Student: The target is a DUF5615 domain-containing protein from a Hyphomonadaceae bacterium: MRFLVDTNLPPALATWLIARGQEARHAAVVLSPQADDRAIWAEAIATGAVVITKDSDYLDLAARVGGARVVLLRCGNLKLAPFRAWFEARWPTVEGLLDLGETALELR

The starting antibody Fv, numbered sequentially along each chain, is: VH: EVQLVESGGGLVQPGGSLRLSCAASGFTFSDYMIHWVRQAPGKGLEWVASIWAVNGNTYYADSVKGRFTISADTSKNTAYLQMNSLRAEDTAVYYCARYHLFKGFDYWGQGTLVTVSS VL: DIQMTQSPSSLSASVGDRVTITCRASQSINNWLAWYQQKPGKAPKLLIYSASKLESGVPSRFSGSRSGTDFTLTISSLQPEDFATYYCQQDEGYPFTFGQGTKVEIK

Tutor: Every structure and outcome here is computed, from comparisons of predicted interfaces, and none is measured.

Student: Heavy F102, in CDR-H3, rests against target R2, E23, A24, R25, T47 and A49. Is heavy F102W a predicted upgrade for binding?

Tutor: No, it's a downgrade. The tryptophan reaches target F3 and hydrogen-bonds to T47, but leaves A49. Despite some gains elsewhere, heavy Y32 and H100 lose their hold on target A46 and T47. The larger ring may nudge its neighbours out of place.

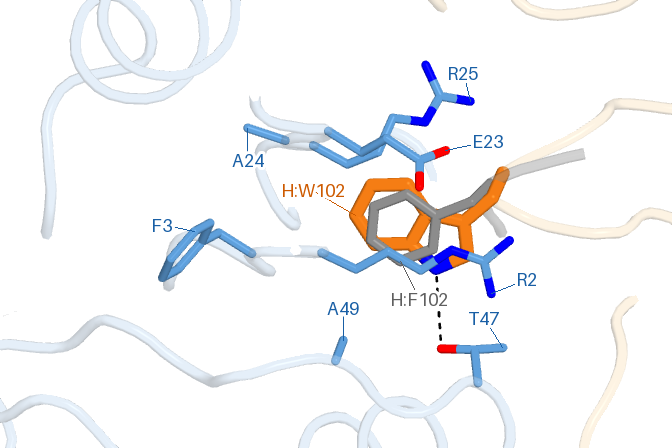
Heavy F102W by target R2, F3, E23, R25 and T47, with the old side chain gray, the new one orange and the target blue. Here and below, any dashes link polar atoms that lie close in one sampled model; some don't hold up in repeat predictions, and the text doesn't count them.

Student: Heavy L101 nestles among target L4, R25, V30 and L31, while light D91 forms a salt bridge with R25. Is heavy L101G + light D91S predicted to be beneficial, detrimental or neutral?

Tutor: Detrimental. Both positions keep backbone hydrogen bonds to target R25, and the serine adds another. But the leucine's hydrophobic packing and the salt bridge are gone, and either loss could be responsible.

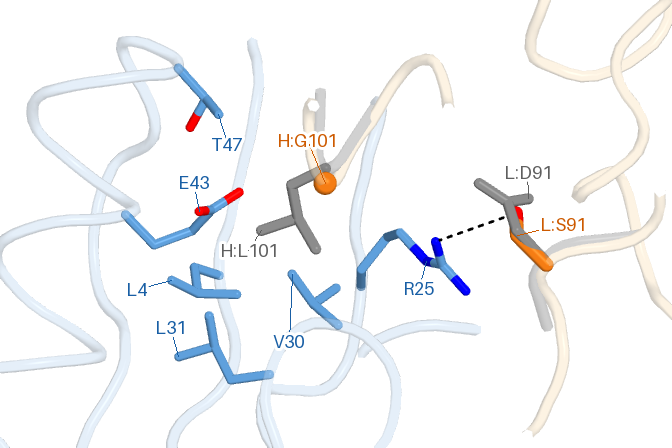
Heavy L101G + light D91S by target L4, R25, V30 and L31.

Student: Heavy H100 touches target T47, beside F102 in its site. Is heavy H100N + F102V expected to bind more tightly than the current lead?

Tutor: No, far less tightly, and no reliable pose emerges. Valine probably cannot span the surface that phenylalanine covers, though the histidine swap may also contribute.

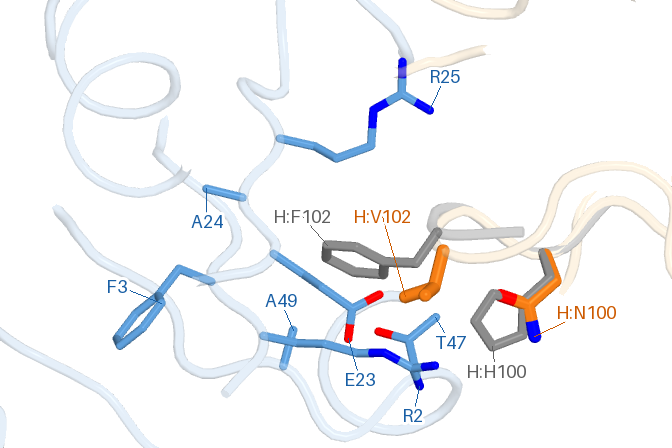
Heavy H100N + F102V overlaid on the lead's pose, by target R2, E23, R25 and T47.

Student: Heavy L101 sits by target L4 and V30, and light F96 has no consistent contact. True or false: heavy L101Y + light F96L is predicted to bind less tightly than the current lead.

Tutor: True, by a wide margin. The mutant cannot be placed with confidence. Tyrosine may be too bulky for the leucine's niche, or light F96 may support the neighbouring loops.

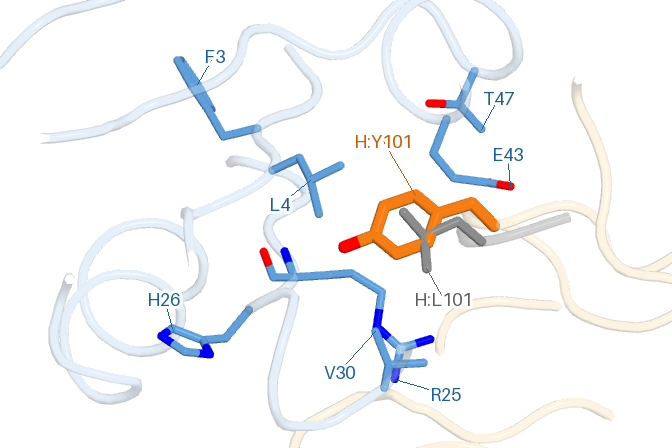
Heavy L101Y overlaid on the lead's pose, by target L4, R25, V30 and E43.

Student: Heavy F102 and light D91 both contact target R25. Does heavy F102W + light D91T come out as an upgrade?

Tutor: No, it's a large predicted downgrade, with no dependable pose. The tryptophan alone cost less, so the light swap appears to add damage, plausibly by removing the charge that pairs with R25.

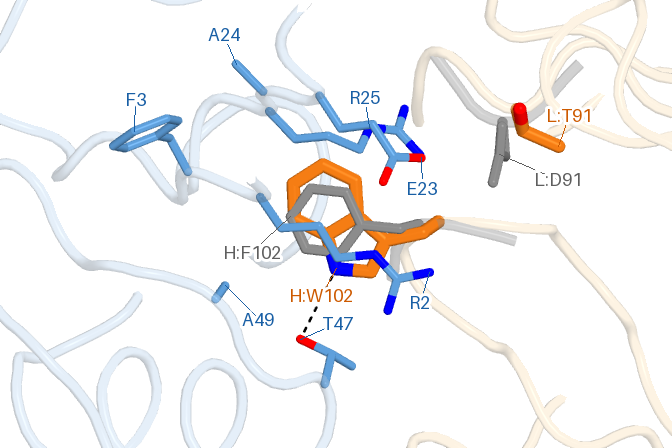
Heavy F102W + light D91T by target R2, E23, R25 and T47.

Student: Light W32, in CDR-L1, lies against target A24 and R25, and heavy L101 fills its hydrophobic niche. Which label fits heavy L101D + light W32F?

Tutor: Strongly detrimental in the prediction, and the binding pose is uncertain. Burying a carboxylate among target L4, V30 and L31 should be costly, although the light swap's share is unknown.

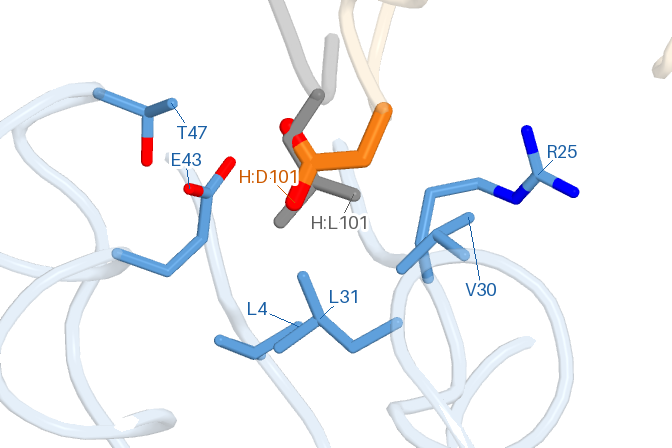
Heavy L101D by target L4, R25, V30 and L31.

Student: Heavy F102 covers the patch around target R2 and E23, and light Y94 only grazes V30. Would heavy F102Y + light Y94W bind more tightly?

Tutor: No, about as tightly in the model, so the lead stays. The tyrosine keeps the phenylalanine's contacts and hydrogen-bonds to the backbone of target F3. Light W94 packs against V30 and bonds to its backbone. Heavy W52, however, loses target A35 and its bond to E43, which may offset those gains.

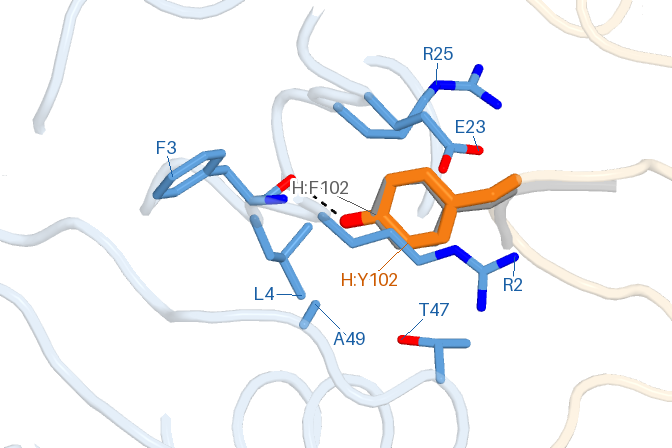
Heavy F102Y by target R2, F3, E23, R25 and T47.

Student: Heavy W52, in CDR-H2, contacts target L31, A35 and A39 and hydrogen-bonds to E43, while F102 covers the R2 patch. True or false: heavy W52F + F102I weakens predicted binding.

Tutor: True, and greatly, leaving no trustworthy pose. Both swaps trim broad contact surfaces. As with valine, the result is consistent with heavy 102 needing a flat ring, but neither swap is isolated.

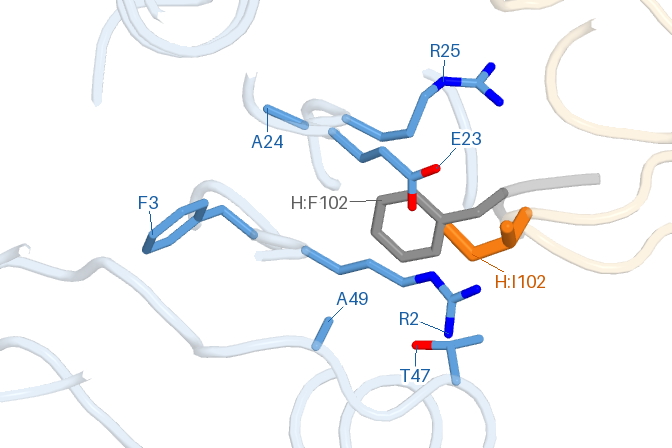
Heavy F102I by target R2, E23, R25 and T47.

Student: Heavy M33 just brushes target L31 and E43, and heavy Y59 leans on S32. Is heavy M33L + Y59N an upgrade?

Tutor: Yes, it's a predicted upgrade and becomes the current lead. The leucine packs against target L31. The asparagine makes no lasting contact, but heavy W52 now reaches S32. A snugger fit against this target loop may explain the gain, which belongs to the pair.

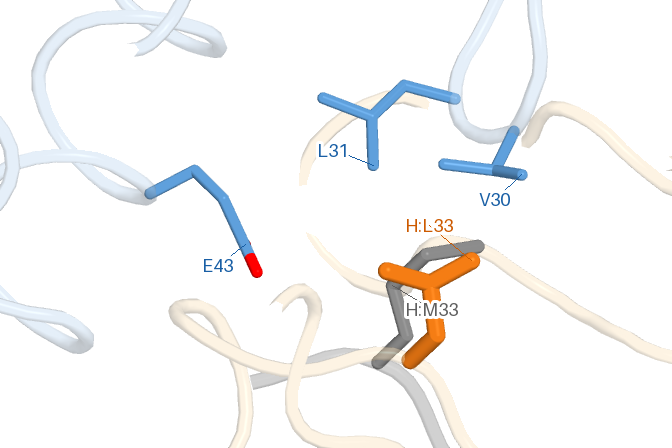
Heavy M33L by target V30, L31 and E43.

Student: In this lead, light K53 touches target E23, and heavy L101 still meets L4, R25, V30 and L31. Is heavy L101Q + light K53T beneficial, detrimental or neutral?

Tutor: Very detrimental, by prediction, with no convincing pose. Glutamine brings a polar amide to a largely hydrophobic site, and threonine removes a positive charge near E23. Either could hurt.

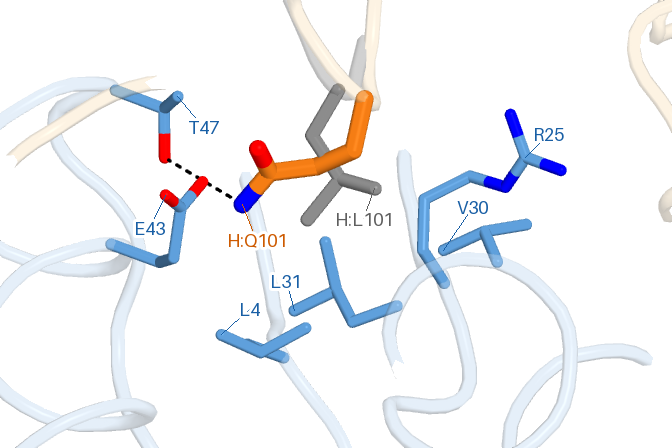
Heavy L101Q by target L4, R25, V30 and L31.

Student: Light N31 scarcely meets target I18, and light Y49, in the framework, skims R2 and E23. Does light N31L + Y49L tighten binding?

Tutor: No, it's expected to bind far less tightly, and its placement is unreliable. Such faint contacts don't explain so large a drop. These residues may help shape the binding loops.

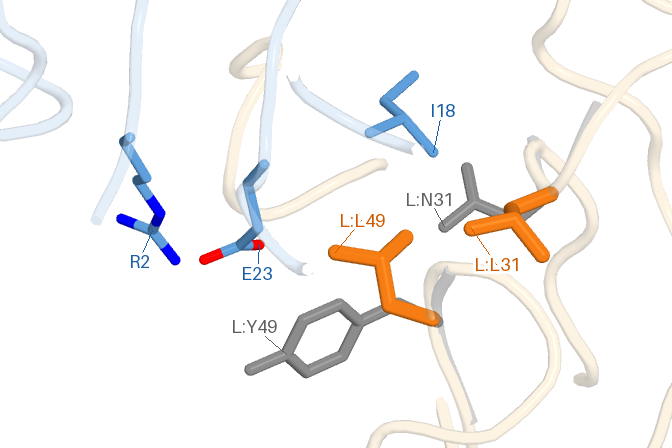
Light N31L + Y49L overlaid on the lead's pose, by target R2, I18 and E23.

Student: Light W32 now lies against target I18, A24 and R25. True or false: light W32Y binds less tightly than the current lead.

Tutor: False; it's predicted to bind more tightly and takes over as lead. Tyrosine keeps the packing on I18 and R25 and hydrogen-bonds to the backbone of A24. Light N30 also gains a bond to target T15, while heavy Y99 trades its bond to R25 for contact with V30. The smaller ring and its hydroxyl seem to suit this edge of the target strand.

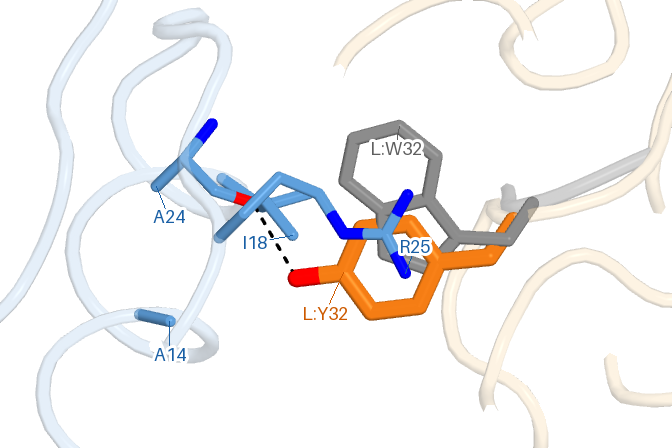
Light W32Y by target A14, I18, A24 and R25.

Student: Heavy D31 rests on target A46, and heavy N55 is marginally in touch with A39. Is heavy D31E + N55D an upgrade?

Tutor: Yes, the prediction makes it an upgrade, and it becomes the lead. The glutamate stays on A46, while the aspartate hydrogen-bonds to target S32. Heavy N57 and light Y94 gain bonds to the backbones of target L31 and V30, though light E92 loses one to R25. Better anchoring of that loop is a plausible reason, but the swaps cannot be credited separately.

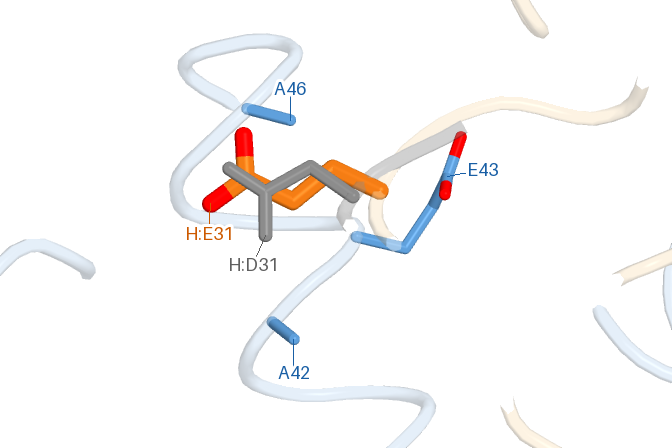
Heavy D31E by target A42, E43 and A46.

Student: Heavy L33 now only brushes target V30 and L31, and heavy L101 touches L4, R25, L31 and E43. What's the label for heavy L33F + L101Y?

Tutor: Severely detrimental in the model, which finds no secure pose. Putting larger rings beside the same target loop probably crowds it. Tyrosine at heavy 101 again accompanies a large drop, and again has a partner swap.

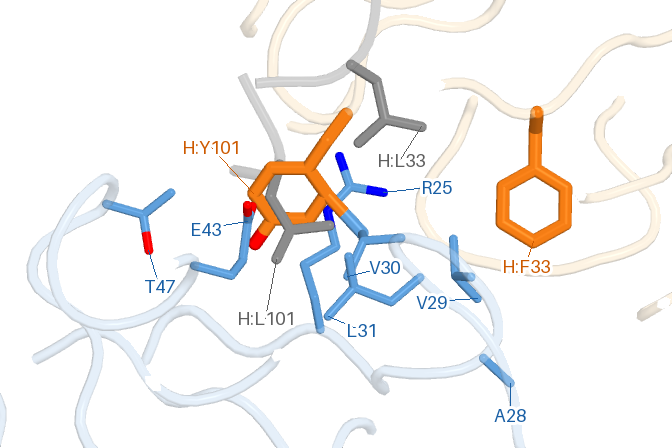
Heavy L33F + L101Y by target R25, V30, L31 and E43.

Student: Light N30 hydrogen-bonds to target T15 and touches I18. Light Y32 contacts I18 and R25 and bonds to the A24 backbone. Does light N30L + Y32Q bind more tightly?

Tutor: No, predicted binding is roughly equal, so the lead is kept. The leucine packs against T15 and I18, and the glutamine lies along R25 and hydrogen-bonds to it. These contacts may compensate for the lost ones, suggesting that light 32 need not be aromatic.

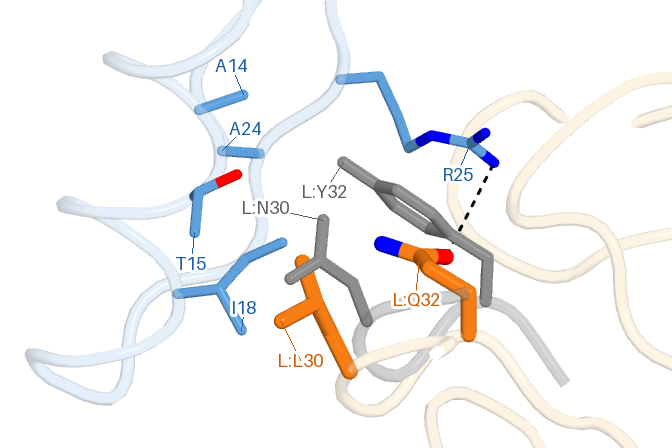
Light N30L + Y32Q by target T15, I18, A24 and R25.

Student: Which design comes out best overall?

Tutor: The one carrying heavy D31E + M33L + N55D + Y59N and light W32Y. It has a confidently modelled interface and is predicted to bind far better than the start: VH: EVQLVESGGGLVQPGGSLRLSCAASGFTFSEYLIHWVRQAPGKGLEWVASIWAVDGNTNYADSVKGRFTISADTSKNTAYLQMNSLRAEDTAVYYCARYHLFKGFDYWGQGTLVTVSS VL: DIQMTQSPSSLSASVGDRVTITCRASQSINNYLAWYQQKPGKAPKLLIYSASKLESGVPSRFSGSRSGTDFTLTISSLQPEDFATYYCQQDEGYPFTFGQGTKVEIK

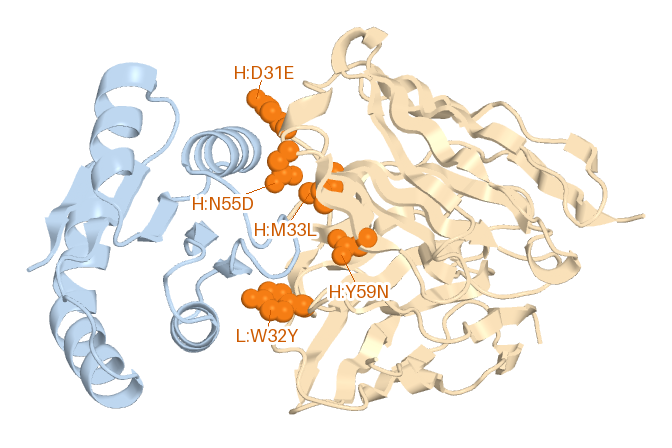
The final complex, with the target pale blue, the binder pale orange and the side chains changed from the start as orange spheres.

Student: So what does this target want from a binder?

Tutor: The predictions favor keeping the core around target R25. That means leucine at heavy 101 against target L4 and L31, phenylalanine or possibly tyrosine at heavy 102 by R2 and E23, and aspartate at light 91 for the salt bridge. Heavy W52 adds a broad surface against target L31, A35 and A39.

The predicted gains lie around that core. Tyrosine beats tryptophan at light 32, the only gain traced to a single swap. Near target L31 and S32, leucine at heavy 33 and aspartate at heavy 55 are favored, along with their partners, heavy N59 and E31.

Avoid tryptophan at heavy 102. On the weaker evidence of paired swaps, also avoid valine or isoleucine there, glycine, polar or bulky residues at heavy 101, losing the charge at light 91, and replacing light N31 and Y49 together with leucine.